# Mutating a minibinder against phosphoribosylanthranilate isomerase

The site on phosphoribosylanthranilate isomerase from Acinetobacter baumannii posed a problem of mixed chemistry. Hydrophobic side chains lay among charges, amides and backbone groups, so a partner had to cover nonpolar surface while compensating the polar atoms it took away from water.

Target sequence: VAAGADAIGFVFFPPSPRHVTVEQAQELAQVIPPYVQMVGLFVNASATEIQDVLDCVPLDVLQLHGDETPEQCQEIARHCKRRWYK

Starting minibinder, 67 residues: GRPGEYRVSARQNENVLLAAFYESATGTFVVLAFYRKSREIFFQEDFPTEEEADRAYDRRARELGLD

Co-folded model of the target and the binder:
């Protein structure tokens, strides 16, 4: 088995110096082995904004790193059909 | 919780994309570049620390004209 990451995170928060665009994440996903879990990090994004990313990037898990309440996180997870963590 | 330890940084031009990310399986920080059209990786280097990887990423960005 070739060496690789078990998981990598894409930061979809423009103010972050580690922010990636949807296009960058989409292209990188094509060169990363398919067994690597892809985590998307969002800060106070709406379920609709997150779903727009998911339509282009095959994220497996959402990291909701903002001020989202547990209820907001659960609504996002239900809408996007993804597991999440803070 | 898990702080953002799996973050990716990326820059590109018309021809190449350069990325840096953490590889949890090996516990290392990876810097790689690939040709966007062919998806051929032409550079990959692993580092034990984020600081070393960040410096290499910045150096490679300058070498590739991605600043």
């Amino acid at each position: 088995v070739a060496a690789g990451a078990d998981a990598i995170g894409f930061v979809f928060f423009p103010p972050s110096p580690r922010h990636v665009t949807v296009e960058q994440a989409q292209e990188l996903a094509q060169v990363i082995p398919p067994y690597v879990q892809m985590v998307g990090l969002f800060v106070n994004a709406s379920a609709t904004e997150i779903q727009d990313v998911l339509d282009c990037v095959p994220l497996d898990v959402l990291q909701l790193h903002g001020d989202e309440t547990p209820e907001q996180c659960q609504e996002i997870a239900r809408h996007c059909k993804r597991r999440w963590y803070k | 919780g898990r702080p953002g330890e799996y973050r990716v940084s990326a820059r590109q031009n018309e021809n190449v994309l350069l990325a840096a990310f953490y590889e949890s399986a090996t516990g290392t920080f990876v810097v790689l570049a690939f040709y966007r059209k062919s998806r051929e990786i032409f550079f990959q280097e692993d580092f034990p620390t984020e600081e070393e990887a960040d410096r290499a990423y910045d150096r490679r960005a300058r070498e590739l004209g991605l600043d």

All structures were predicted, and each outcome reflects a computed assessment of the interface, not a measurement. Every trial was compared with the parent, the best design up to that point.

## Trial 1: Q12T/A25G

Binder Q12 lay in the first strand and A25 in a loop. Neither had contacts to assign, because the starting design could not be placed reliably on the target.

The pair gave a predicted gain and became the parent. T12 rested against target Q24 and hydrogen-bonded to it, while the G25 backbone bonded to target D6. Threonine suits a strand and glycine lets a loop turn tightly, so either mutation could have helped.

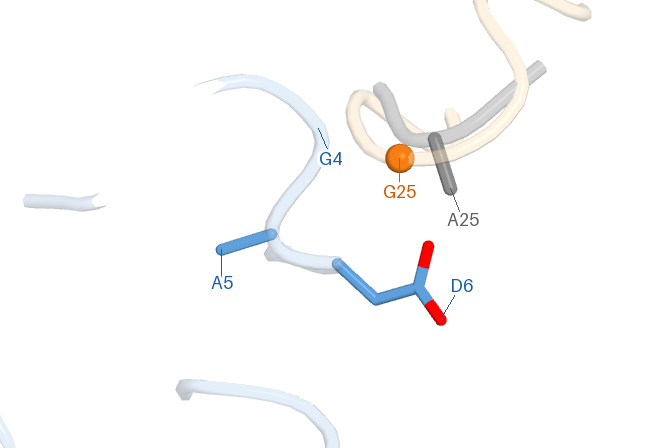
A25G beside target G4, A5 and D6, with the old side chain in gray, the new residue in orange and target residues in blue. These views use one predicted model apiece and draw its polar contacts as dashes; the text follows the consensus of the predictions, so the two can differ.

## Trial 2: V8Y

Tyrosine replaced a loop valine that nestled among target I8, G9, F10, V20 and L28 and shared a backbone hydrogen bond with G9.

The variant was predicted to bind far worse and had no dependable placement. The hydrophobic hollow was probably too small for an aromatic ring.

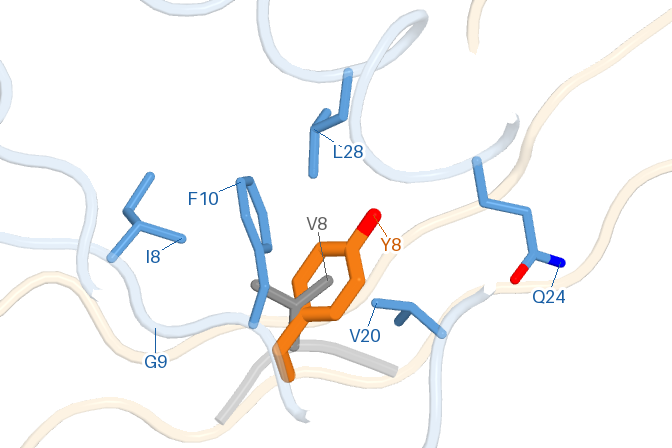
V8Y among target I8, G9, F10, V20, Q24 and L28.

## Trial 3: Y6G

This mutation removed the side chain of binder Y6, a loop residue that leaned on target I8.

The predicted effect was about neutral, and the parent kept its tyrosine. G6 made a backbone hydrogen bond with the main chain of target G9. Either the ring contributed little here, or the new bond made up for it.

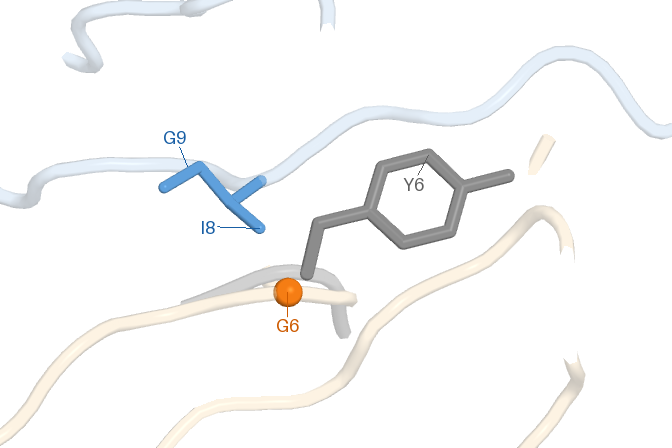
Y6G next to target I8 and G9.

## Trial 4: R2L/F34N

Binder R2 sat in a loop without a persistent target contact. F34, in the third strand, lay against E27, L28 and V31 of the target helix.

The modelled interaction got much weaker, and the binder no longer docked convincingly. Exchanging a broad nonpolar ring for a small amide was the likelier cause, although R2L was not tested separately.

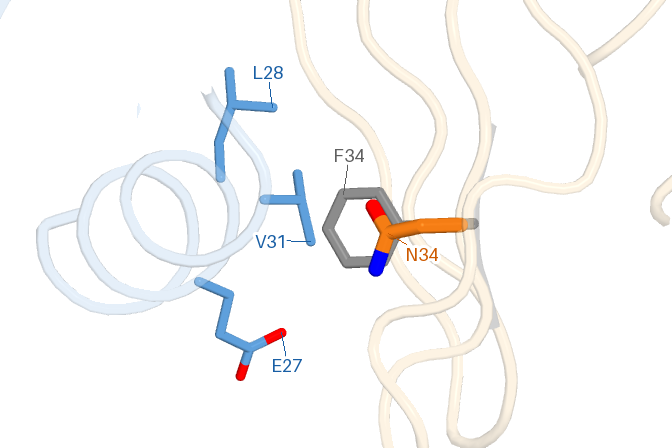
F34N facing target E27, L28 and V31.

## Trial 5: G4S/E23R

Loop residue G4 had no regular partner on the target, and binder E23, in the second strand, only grazed target A7.

A large predicted gain followed, and both mutations were carried forward. S4 still made no lasting contact, but R23 lay along target D6 and I8 and formed a salt bridge with D6. Binder S24 now paired its backbone with that of target A7, while binder F21 reached target L28 and binder Y6 reached target G9. In exchange, binder R7 left target V11, binder R39 left target V31, and V8 lost its backbone bond to target G9.

Replacing an acid with a base near an aspartate was a plausible explanation, but a contribution from G4S could not be excluded.

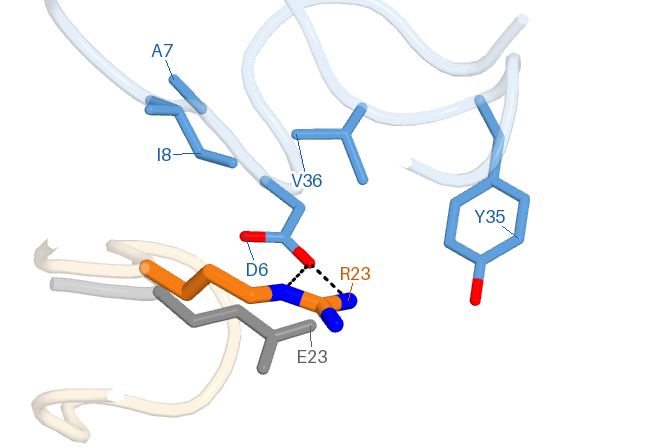
E23R with target D6, A7, I8, Y35 and V36.

## Trial 6: V8I/S24N

Both positions were in binder loops. V8 now touched target F10 and V20, and S24 hydrogen-bonded to the backbone of target A7 through its main chain and its hydroxyl.

The predicted effect was strongly negative, leaving no trustworthy binding mode. Both mutations added a little bulk, and either might have crowded a close fit.

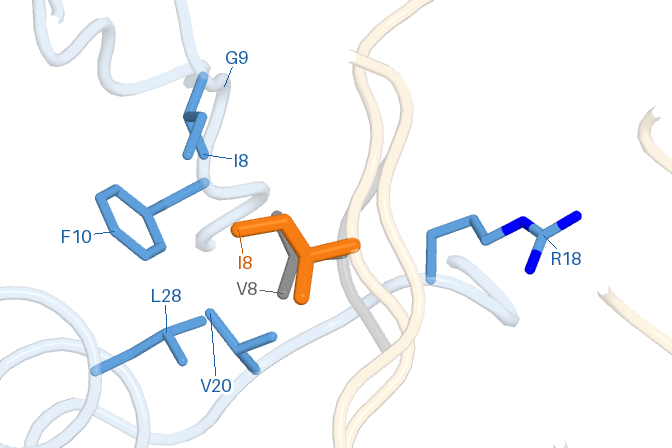
V8I near target I8, G9, F10, R18, V20 and L28.

## Trial 7: F34R

Arginine took the place of the third-strand phenylalanine that covered target E27, L28 and V31.

This was a large predicted loss. R34 hydrogen-bonded to target Q30 and the E27 backbone and still touched V31, but no longer reached L28. Binder V8 regained target L28 and its backbone bond with target G9. New polar bonds apparently could not replace an aromatic ring on this face of the helix, consistent with trial 4.

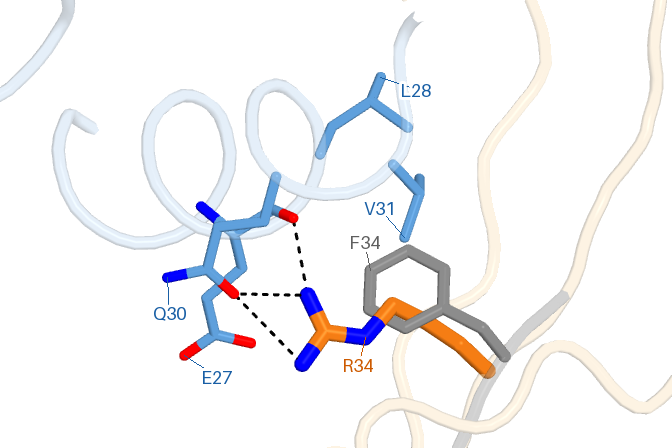
F34R against target E27, L28, Q30 and V31.

## Trial 8: R36H

From a binder loop, R36 formed salt bridges with target E23 and E27, one helical turn apart.

With histidine there, the modelled interaction became much weaker and the binder's position uncertain. Histidine is shorter and mostly uncharged at neutral pH, so it was presumably unable to span the acids.

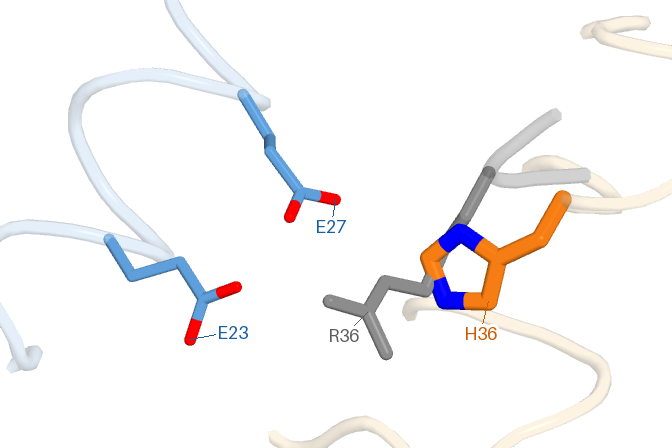
R36H near target E23 and E27, with the variant superimposed on the parent's pose.

## Trial 9: D54S

Binder D54, in the first helix, was salt-bridged to target R18.

The serine variant was predicted to bind much worse. S54 held no stable contact, and binder Y6 and R23 slipped off target G9 and I8, respectively. Binder R7 did recover target V11, and V8 its backbone bond to target G9, but these seemed poor compensation for the missing charge pair.

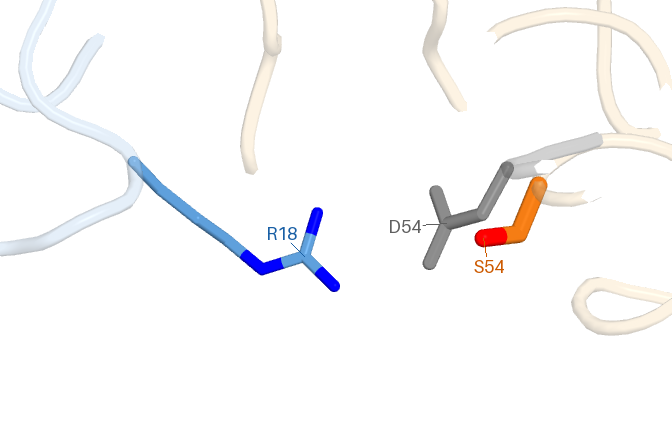
D54S opposite target R18.

## Trial 10: T12V

Valine put a methyl in place of the hydroxyl of T12, the first-strand residue that touched and hydrogen-bonded to target Q24.

The result was a predicted loss. V12 stayed against Q24 without the bond, and binder R39 picked up target V31. Since the two side chains have nearly the same shape, the comparison pointed to the hydroxyl as the useful feature.

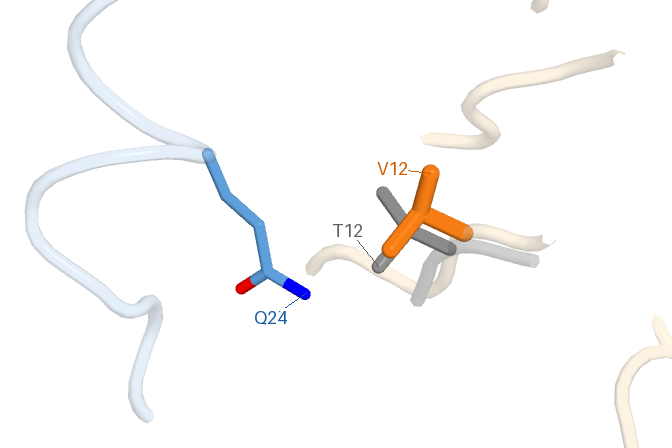
T12V beside target Q24.

## Trial 11: S24F/E50Q

Loop residue S24 was hydrogen-bonded to the main chain of target A7, whereas E50, in the binder helix, had no consistent target contact.

Together the mutations had a strongly negative predicted effect. F24 touched A7 without the hydrogen bonds, Q50 just brushed target R18, and binder R23 came away from target I8. As in trial 6, losing the serine was a reasonable suspect, but neither trial isolated it.

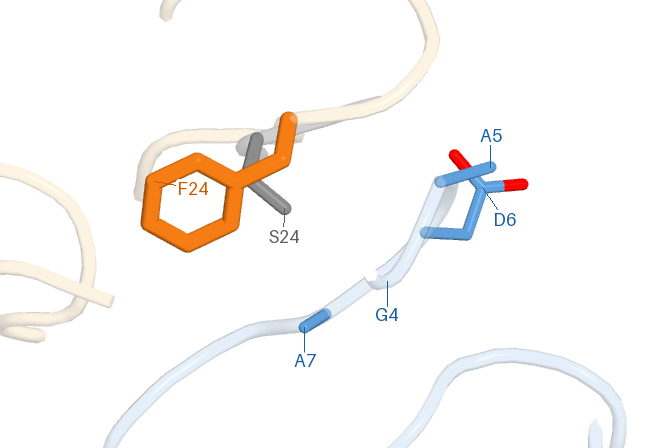
S24F alongside target G4, A5, D6 and A7.

## Trial 12: Y6H/G25V

In this parent, loop residue Y6 contacted target G9 and V39 and hydrogen-bonded to target Y85. G25, in another loop, bonded through its backbone to target D6.

Predicted binding was far worse, and the binder shifted on the target. H6 found no steady partner, and V25 merely rested on D6. Binder F21 lost target I32, R23 lost target I8, and S24 lost its side-chain bond to target A7, while R39 gained target V31. Valine may have distorted a turn that needed glycine, though Y6H could also have mattered, since the tyrosine's contacts had changed since trial 3.

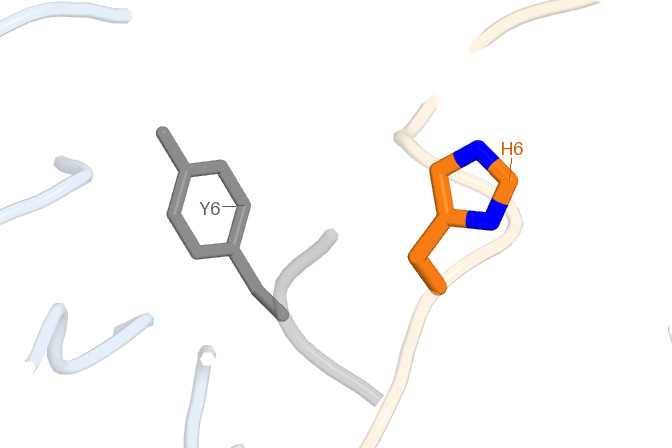
Y6H with the parent overlaid on the variant's pose and no target residue near enough to draw.

## Trial 13: L17Y

Binder L17, in the second strand, sat against target Q24, the partner of binder T12.

Tyrosine made the modelled interaction weaker. Y17 touched target Q24, E27 and L28 and bonded to the Q24 backbone, but the hydrogen bond from T12 disappeared. The larger ring may have gained its contacts at the expense of a more valuable one, echoing trial 10.

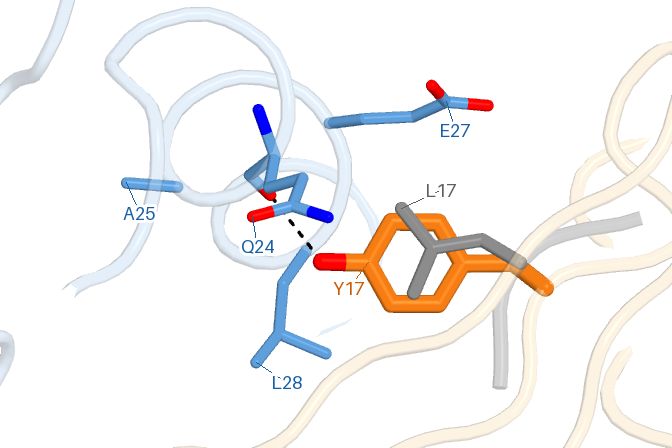
L17Y with target Q24, A25, E27 and L28.

## Trial 14: I41S

Serine replaced a loop isoleucine that made only glancing contact with target V31.

The predicted effect was negative. S41 had no persistent contact, and at target G9 binder Y6 lost its packing while V8 regained its backbone bond. These small changes did not clearly explain the loss.

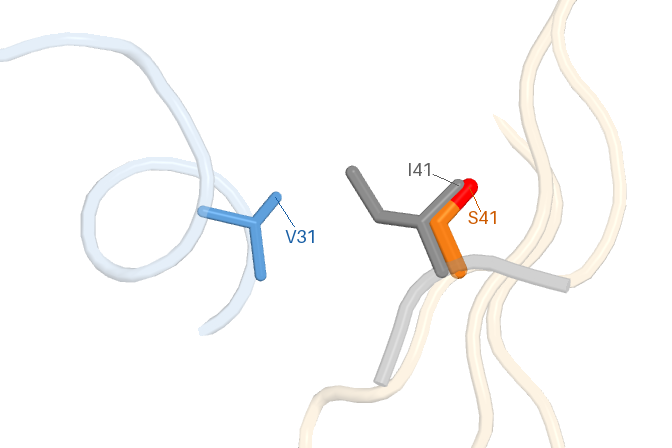
I41S near target V31.

## Trial 15: R7Q/R36K

Binder loop residue R7 lay against target R18, bringing like charges together. Binder R36 bridged target E23 and E27.

The pair produced a large predicted loss. Q7 touched target V11 and R18, and K36 kept the salt bridge to E27 but not to E23. Binder T12 also lost its bond to target Q24, and R23 its packing on target D6 and I8. Given trial 8, lysine probably lacked the reach and broad charged head of arginine, although the two mutations could not be separated.

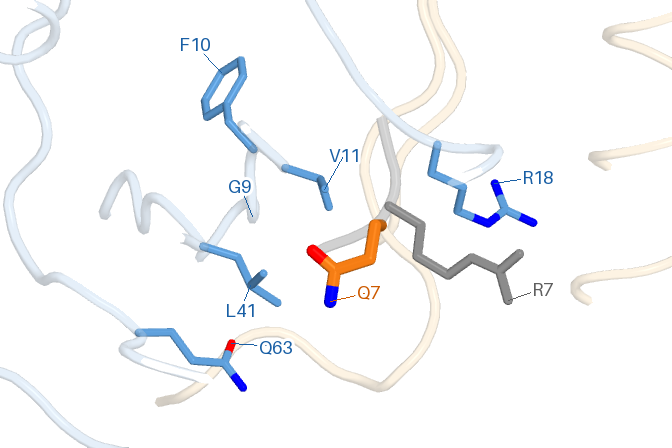
R7Q among target G9, F10, V11, R18, L41 and Q63.

## Trial 16: V8R/S9D

Loop residue V8 was in contact with target F10 and V20, and S9, in the first strand, hydrogen-bonded to target R18.

The variant was predicted to bind far worse, with no credible docked arrangement. Aspartate might in principle have paired with R18, but forcing arginine into a hydrophobic hollow was probably costly. Either mutation could have contributed.

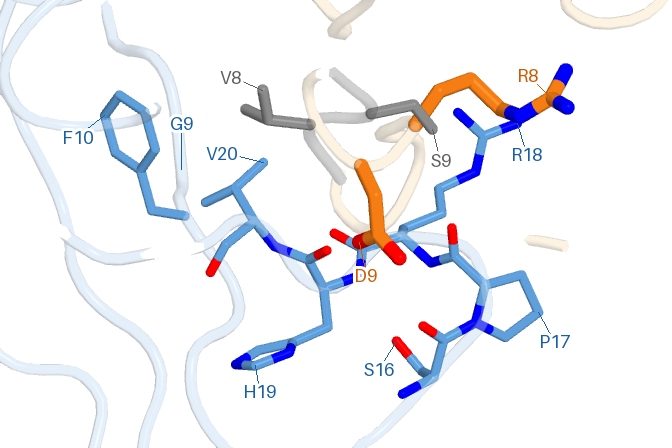
V8R/S9D superimposed on the parent's pose, near target G9, F10, R18 and V20.

## Trial 17: R7Y

Tyrosine replaced the loop arginine that sat close to the positive charge of target R18.

The modelled interaction got stronger, and the mutation was kept. Y7 lay on target G9, V11 and L41, hydrogen-bonded to target Q63, and bonded to R18 through its backbone. Binder Y6 moved from target G9 to R18, and V8 recovered target L28 and its backbone bond with G9, although R23 lost target I8. Tyrosine likely relieved the repulsion while offering a ring to the nonpolar residues and a hydroxyl to the glutamine.

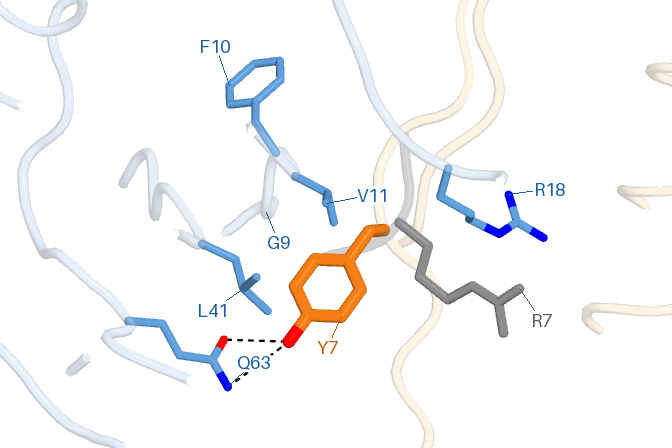
R7Y among target G9, F10, V11, R18, L41 and Q63.

## The final design

The best design, from trial 17, carried G4S/R7Y/Q12T/E23R/A25G. It was predicted to bind far better than the start, with a confidently modelled interface.

Final sequence: GRPSEYYVSARTNENVLLAAFYRSGTGTFVVLAFYRKSREIFFQEDFPTEEEADRAYDRRARELGLD

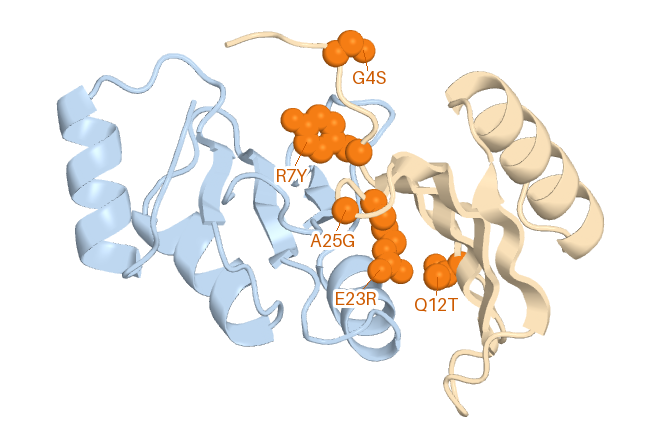
The final complex, with the target in pale blue, the binder in pale orange and side chains that differ from the start as orange spheres.

## What this target wanted from a binder

The predictions favored nonpolar side chains sized to their sites: a compact valine at binder position 8 against target F10, V20 and L28, an aromatic ring at 34 over target L28 and V31, and tyrosine at 7 across target V11 and L41. Binder A19 and F21 completed this surface but were never varied.

Around it, they favored complementary charges, with binder R23 at target D6, binder R36 between target E23 and E27, and binder D54 at target R18. Small residues supplied hydrogen bonds: threonine at 12 to target Q24 and, on evidence from paired mutations only, serine at 24 and glycine at 25 to target A7 and D6.

The predictions argued against large rings at binder positions 8 and 17, polar replacements at 34 and 41, shortening R36, neutralizing D54, and probably enlarging residues 24 or 25. Extra contacts did not make up for losing a well-placed ring, hydroxyl or salt bridge.